# Tuning a minibinder against a Bacillus DUF7018 protein

Target, a DUF7018 domain-containing protein from Bacillus: MKRKILTVVLPITLALGVGCSKDVSETKKTDSIKVAEEKQDDGRLKNAHDYKEKVNDVAKEWVNQYQVISDVIAKDPSFATTENEFKTEIGNFKVVTQKMKEIKPPKKYDDLQKELSDAMLMYEDSLKEMVEGLDKGNPETVTQSSKHMDDALKKIKKTIQTIKELKDK

Starting minibinder, 85 residues: MEDEFKELIISYKFITLLMIASVNRFYRRIKDVSEEQQEQFAKLKDKFYEKAEESDGDDESFEEIIELRKELIKLLKEFKKENEQ

Folding the sequences together gives this model.
């Protein structure tokens, strides 16, 4: 049988006044048990600052993975000797993209996070299309996927810019 | 701000690297490429690289890069036809 893990939290009460005065507290009740406020941890980031910081951290990983893949391409622009390394690093890129999609912002930013996740998925799909065009040697597929990647990148850029401008008031 | 532009420029250049890789793979399959053909390809490819390097990821530059790639593919198709005779 499952047991519920119950966090026993009592309502917080009572600040003591700052006393230069000798006044005795007229509270005859024991109030120390009212100290802790119940806290729920739904796994969400707490505020816009933390959300921005998390997005920026994952974005840096994303950019670093682009550099890794770009270096693989630069080693052999025709992929004659590096195709397996290229495909491995494309797989690593997908891991970083998943991290971006899994960010749990404050609830008021859920629509914005969905916009980011959808744009990242568009980019992943366009990258898959590009790799297929490269594998098959289809110049038209590479052109179409390049345009789709650019479209997705524009959506990512716009969404990240909006996130970076969020403020905690 | 600077980090935002750097992130986007790197991603854009990645797209252009993939585009030119497809051209280089096509070129490798062409047999008996003459010295004159090699020079023509190198010159047009240099224009592609220059434009990709200069670009800020704007729409106008991206369309110009796409057009240069199309010119490269057309050139390679001409090489293939010429060399099959």
């Amino acid at each position: 049988m499952k047991r519920k893990i119950l966090t026993v939290v009592l309502p917080i009460t009572l600040a003591l006044g700052v006393g230069c005065s000798k006044d005795v507290s007229e509270t005859k009740k024991t109030d120390s048990i009212k100290v802790a406020e119940e806290k729920q941890d739904d796994g969400r980031l707490k505020n816009a600052h933390d959300y921005k910081e998390k997005v920026n951290d994952v974005a840096k990983e994303w950019v670093n993975q682009y550099q890794v893949i770009s270096d693989v391409i630069a080693k052999d622009p025709s992929f004659a000797t590096t195709e397996n390394e290229f495909k491995t690093e494309i797989g690593n890129f997908k891991v970083v993209t998943q991290k971006m999609k899994e960010i749990k912002p404050p609830k008021k930013y859920d629509d914005l996070q969905k916009e980011l996740s959808d744009a990242m998925l568009m980019y992943e799909d366009s990258l898959k299309e590009m790799v297929e065009g490269l594998d098959k040697g289809n110049p038209e597929t590479v052109t179409q996927s390049s345009k789709h990647m650019d479209d997705a990148l524009k959506k990512i850029k716009k969404t990240i810019q909006t996130i970076k401008e969020l403020k905690d008031k | 701000m600077e980090d935002e532009f750097k992130e986007l420029i790197i991603s854009y250049k990645f797209i252009t690297l993939l585009m030119i890789a497809s051209v280089n793979r096509f070129y490798r399959r062409i047999k008996d490429v003459s010295e004159e053909q090699q020079e023509q390809f190198a010159k047009l490819k240099d224009k592609f690289y220059e434009k990709a390097e200069e670009s800020d990821g704007d729409d106008e530059s991206f369309e110009e890069i796409i057009e240069l790639r199309k010119e490269l593919i057309k050139l390679l198709k001409e090489f293939k036809k010429e060399n099959e005779q």

The site was a largely helical surface of the target, with a hydrophobic stretch including Y66, I73, F86, M130 and M149 and a polar border including T143, K147, D150 and K154. The binder laid helix 1 along the hydrophobic stretch and helix 3 against the border. Nothing was measured: all structures and effects on binding were computed.

## 1. A21V

Per the model, A21V moved binding upward from the starting design. The binder's alanine had touched only target F79, whereas valine also reached target I73 and L134. Its extra methyl groups probably filled spare room among these nonpolar side chains. This design became the running best.

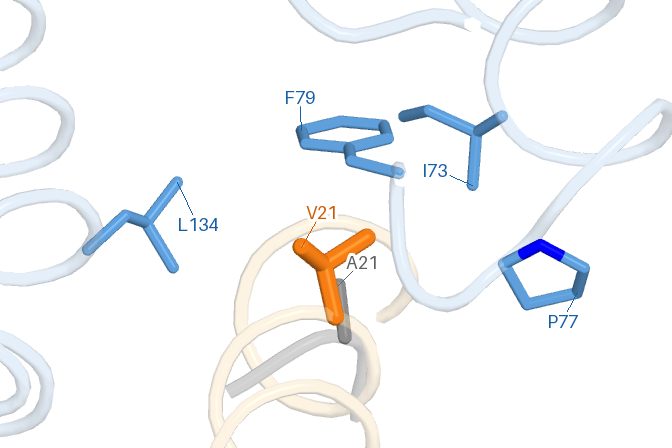
A21V beside target I73, P77, F79 and L134, with the old side chain gray, the new one orange and target residues blue. These views use one predicted model apiece and draw its polar contacts as dashes; the text follows the consensus of the predictions, so the two can differ.

## 2. L18V

With L18V, binding was expected to fall far below the running best. Leucine had rested against target I73, F86, M130 and M149, but the mutant could not be placed reliably on the target. With its neighbours unchanged, valine may have been too short to anchor the helix. Leucine was retained.

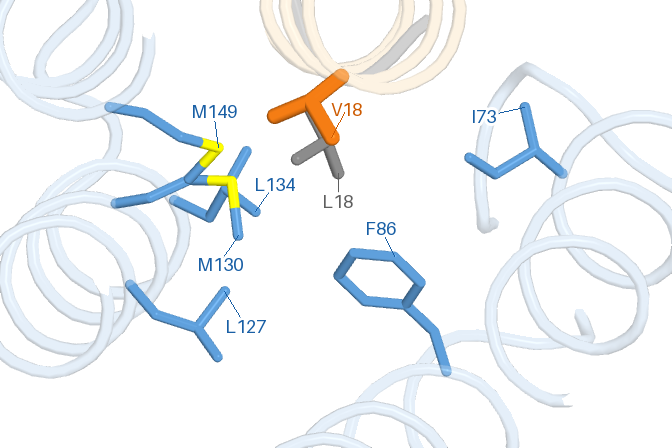
L18V with target I73, F86, M130 and M149.

## 3. R25H

The R25H form was predicted to grip less tightly and was dropped. Arginine had touched target S78 and formed a salt bridge with target E83. Histidine kept the hydrogen bond to the target's L134 backbone and leaned on target F79 and L134, but the bridge vanished and the binder shifted. Arginine's reach and charge probably suited this spot better.

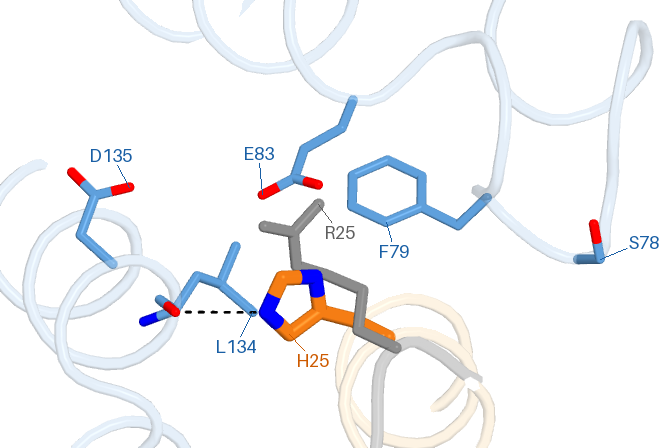
R25H near target S78, F79, E83 and L134.

## 4. S11A

Modelled binding rose after S11A, which joined the running best. Both side chains sat against target Y66 and L153, although only serine hydrogen-bonded to that tyrosine. Burying a hydroxyl strips it of water, and this bond may not have repaid the cost.

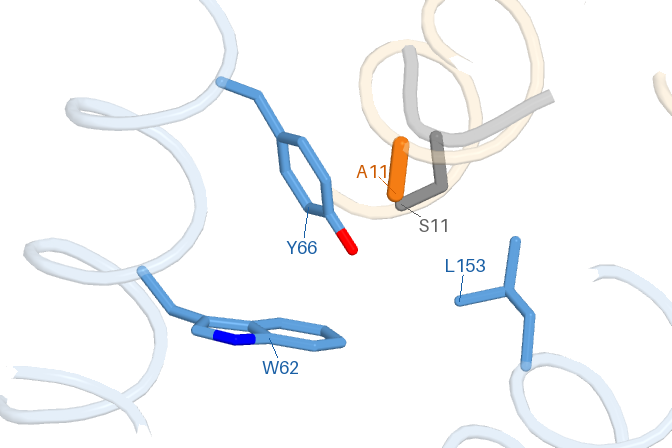
S11A beside target W62, Y66 and L153.

## 5. K6D/F14Y

For K6D/F14Y, binding was expected to decrease sharply, so neither was kept. Binder position 6 made no lasting target contact in either form. Tyrosine at 14 preserved phenylalanine's contacts with target Y66, I69 and M149 and added I73 and L127. A hydroxyl in such oily surroundings could have been costly, but its effect could not be separated from the charge reversal.

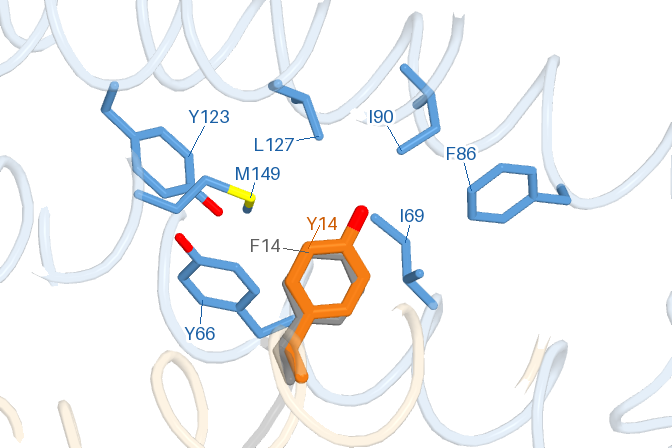
F14Y among target Y66, I69, L127 and M149.

## 6. D3I/L17R

The D3I/L17R form was computed to grip more tightly, and both mutations were carried forward. In the binder's opening loop, aspartate had lacked a steady partner. Isoleucine lay against target N56, A59 and K60, with backbone hydrogen bonds to target N56 and K164. Arginine at 17 maintained leucine's packing with target S70 and I73 while adding a hydrogen bond to that serine. Either mutation, or both, could have supplied the gain.

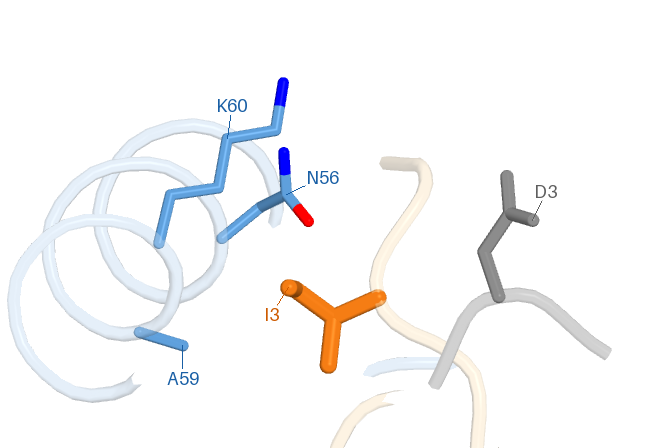
D3I near target N56, A59 and K60, with the old binder overlaid on the new pose.

## 7. E7I

Per the model, binding slipped below the running best after E7I, which was discarded. Glutamate had only grazed target V63, whereas isoleucine settled against target W62. Meanwhile, binder I3 lost its backbone hydrogen bonds to target N56 and K164, which may have outweighed the new packing.

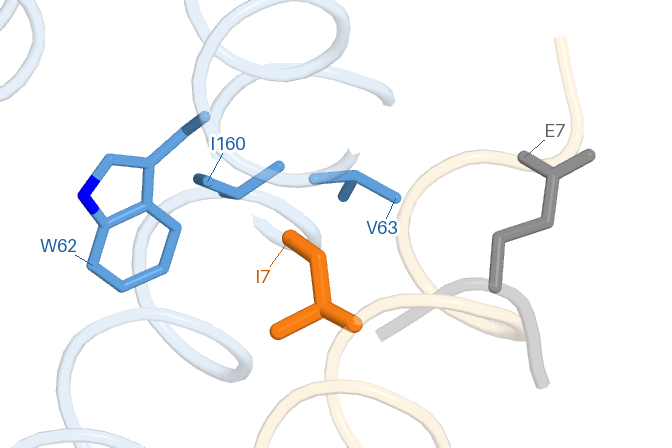
E7I near target W62, V63 and I160, with the old binder overlaid on the new pose.

## 8. M1N/E7F

With M1N/E7F, binding was expected to decrease, and the running best stood. Asparagine gave up methionine's faint contact with target N56, while phenylalanine reached target W62, V63, I156 and I160. Binder I3 again lost its backbone hydrogen bonds, suggesting a similar trade, although M1N may have contributed.

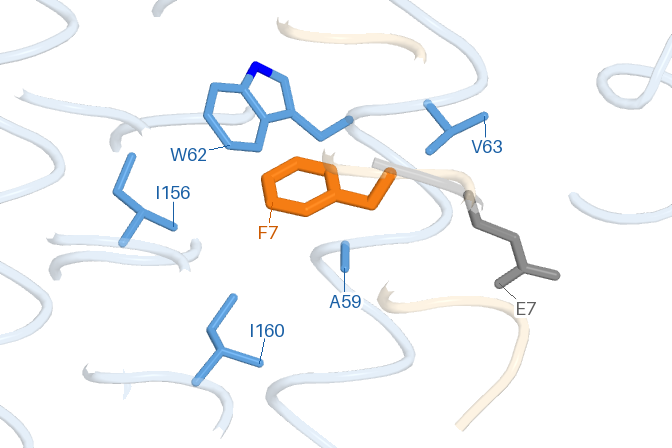
E7F among target W62, V63, I156 and I160.

## 9. K77M

The K77M form was predicted to hold about as tightly as the running best and was not adopted. Neither side chain at this helix 3 position steadily touched the target, consistent with the level result.

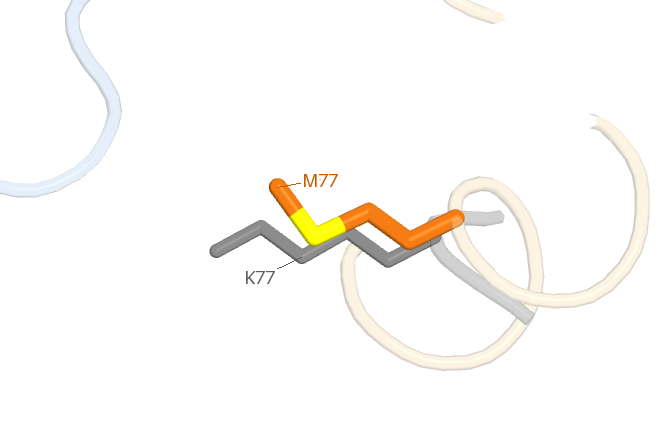
K77M, with no target residue near enough to draw.

## 10. L18V/F26A

Computed binding dropped steeply after L18V/F26A, and the pair was rejected. At binder position 18, valine kept leucine's contact with target M130 but lost target F86. Position 26 had no stable target partner before or after. Binder L8 and A11 also parted from target W62, suggesting a disturbance further along the helix.

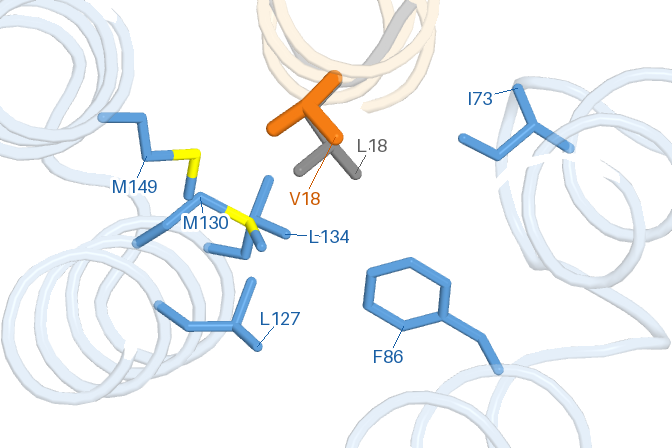
L18V with target F86, L127, M130 and L134.

## 11. L18V

With L18V alone on the current running best, binding was expected to decrease, so leucine stayed. Valine kept target M130 but exchanged target F86 for L134, and binder N24 left target P77 and S78. The loss was milder than in design 10, implying that F26A had added a cost there, which direct contacts did not explain.

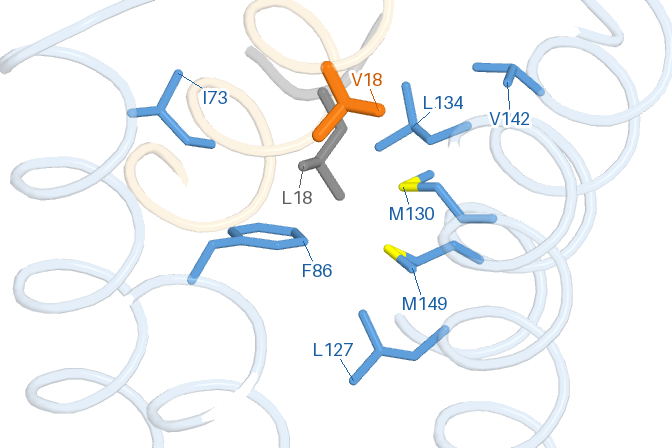
L18V near target F86, M130, L134 and V142.

## 12. A11V/I66Y

The A11V/I66Y form was modelled as gripping far less tightly and was set aside. Valine at 11 kept target Y66 and L153 but lost W62. On binder helix 3, tyrosine still touched target K147 and added hydrogen bonds to the backbone of target S146 and K147. Valine may have crowded a close approach between helices, but neither mutation was tested alone.

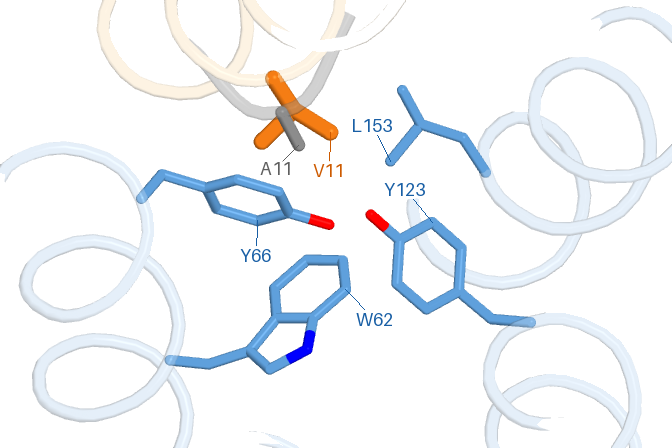
A11V beside target W62, Y66, Y123 and L153.

## 13. L18E

Per the model, binding plunged after L18E, which was rejected. Leucine had nestled against target F86 and M130; with glutamate, no dependable bound arrangement emerged. The likely problem was burying a negative charge in a hydrophobic pocket.

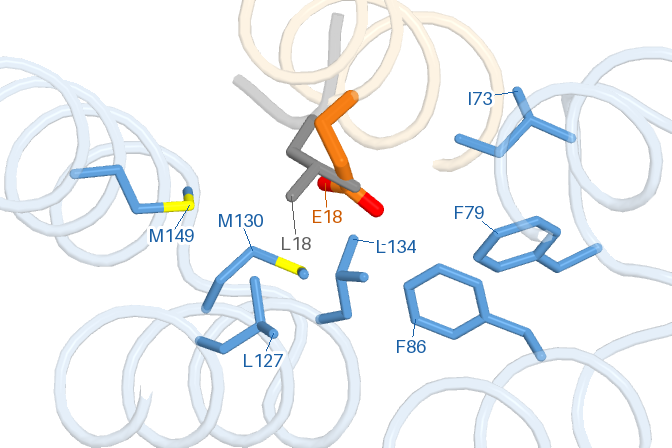
L18E with target I73, F79, F86 and M130.

## 14. L8I

For L8I, binding was expected to weaken, leaving the running best unchanged. Leucine had spanned target W62 and K157, while isoleucine touched only the lysine. Binder A11 also lost target W62. As the two side chains are isomers, shape probably mattered more than hydrophobicity.

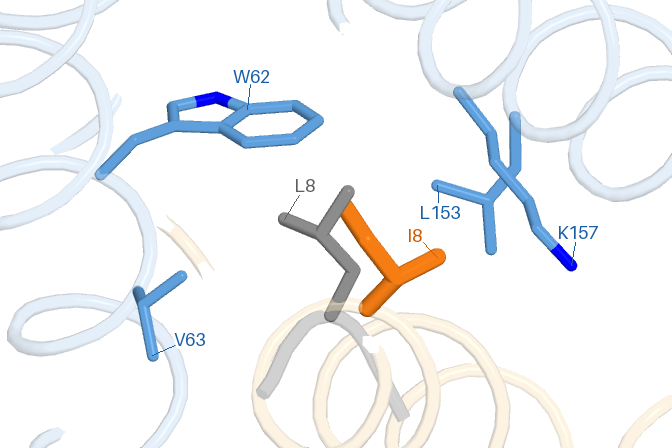
L8I beside target W62, V63, L153 and K157.

## 15. I3S/L8V

The I3S/L8V form was predicted to hold less tightly and was dropped. Serine surrendered isoleucine's contacts with target N56, A59, K60 and K164. Valine at 8 kept target K157 but lost W62, echoing design 14. Both losses were plausible causes, and their shares remained unknown.

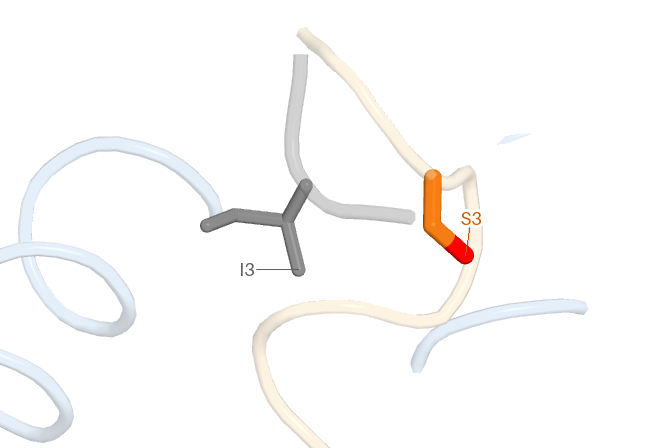
I3S, with the old binder overlaid on the new pose and no target residue near enough to draw.

## 16. L18I

Modelled binding moved downward after L18I, so leucine remained. Isoleucine touched the same target residues, F86 and M130, so these contacts did not explain the decline. Elsewhere, binder A11, V21 and N24 lost target W62, L134 and P77, respectively. Branching near the backbone may have fitted poorly with the helix seated this way.

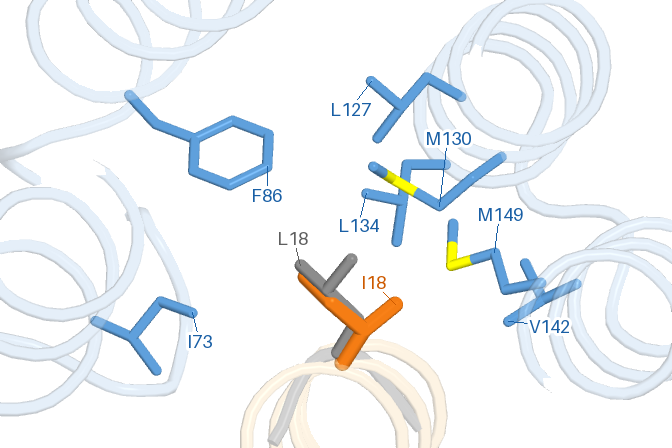
L18I among target I73, F86, M130 and L134.

## 17. I15A/L18V

With I15A/L18V, binding was expected to increase, and the pair entered the running best. Isoleucine at 15 had touched target S146, M149 and D150; alanine met target M130 and M149 as the binder shifted. Valine at 18 now kept target F86 and M130 and added L134 and V142. Binder L8 gained target Y66, although binder A11 lost target W62.

Since L18V alone had lowered predicted binding on this same background, I15A made the difference. Removing bulk one turn away plausibly let the helix reseat so that valine could fill the pocket. I15A was never tried by itself.

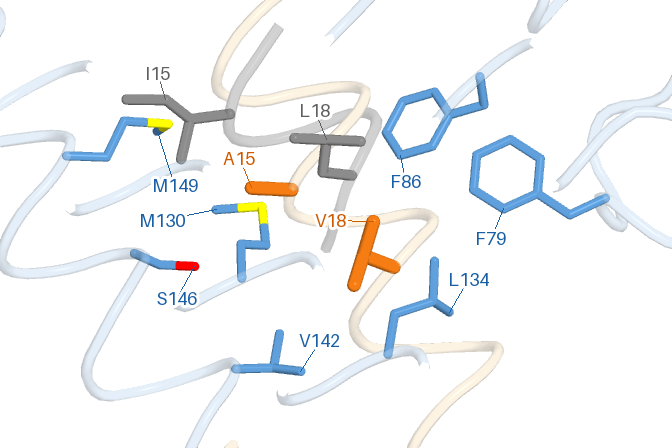
I15A/L18V with target F86, M130, L134, V142, S146 and M149.

## 18. E7I

The E7I form of the new running best was predicted to grip about as tightly, and glutamate was retained. Isoleucine traded target V63 for A59 and W62, while binder L8 lost that tryptophan and binder I3 lost target N56. Gains and losses apparently cancelled.

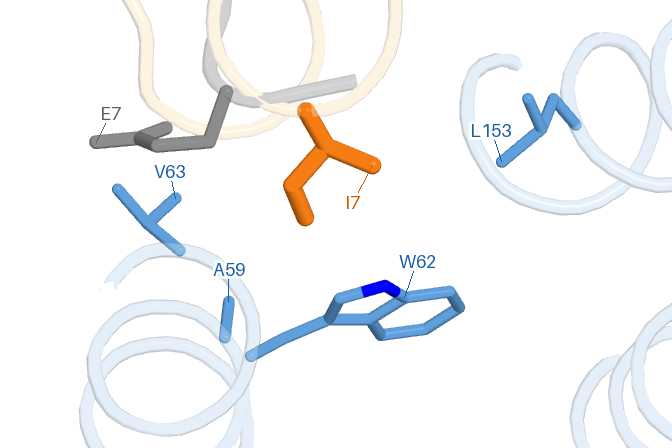
E7I near target A59, W62, V63 and L153, with the old binder overlaid on the new pose.

## The overall best

Design 17, carrying D3I/S11A/I15A/L17R/L18V/A21V, was the best. It was predicted to bind far better than the start, and its interface was modelled with confidence.

Final sequence: MEIEFKELIIAYKFATRVMIVSVNRFYRRIKDVSEEQQEQFAKLKDKFYEKAEESDGDDESFEEIIELRKELIKLLKEFKKENEQ

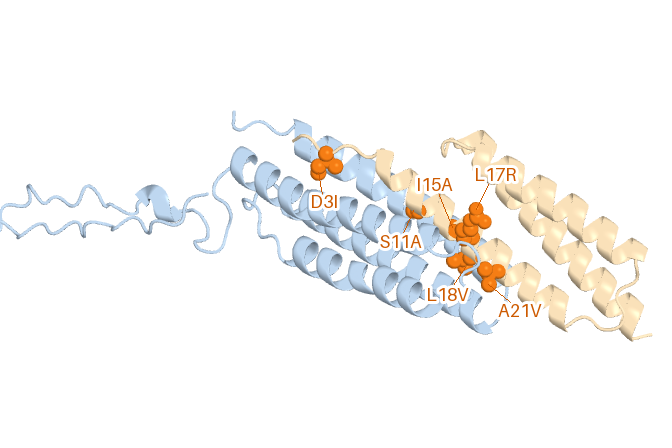
The final complex, with the target pale blue, the binder pale orange and side chains changed from the start as orange spheres.

## What this target wanted from a binder

The predictions favored a hydrophobic face on binder helix 1, with large and small side chains interleaved. Leucine at 8 met target W62, Y66, L153 and K157, and phenylalanine at 14 lay among target Y66, I69, F86 and L127. Alanine suited position 11, and valine at 21 covered target F79 and L134. Binder positions 15 and 18 behaved as a unit: leucine was preferred at 18 beside isoleucine at 15, but alanine at 15 with valine at 18 did best.

Around that core, the predictions favored arginine at binder position 25, within reach of target E83, and the jointly introduced I3 and R17. Helix 3 lined the border, with binder F62 and I66 against target K147 and binder D59 paired with target K154.

The predictions argued against a negative charge at binder position 18, isoleucine at 8 and histidine at 25, and strongly against the pairs K6D/F14Y, A11V/I66Y and L18V/F26A. Hydrophobic replacements at 7 brought no gain. Extra contacts alone were a poor guide, because the value of a side chain appeared to depend on how the whole helix sat.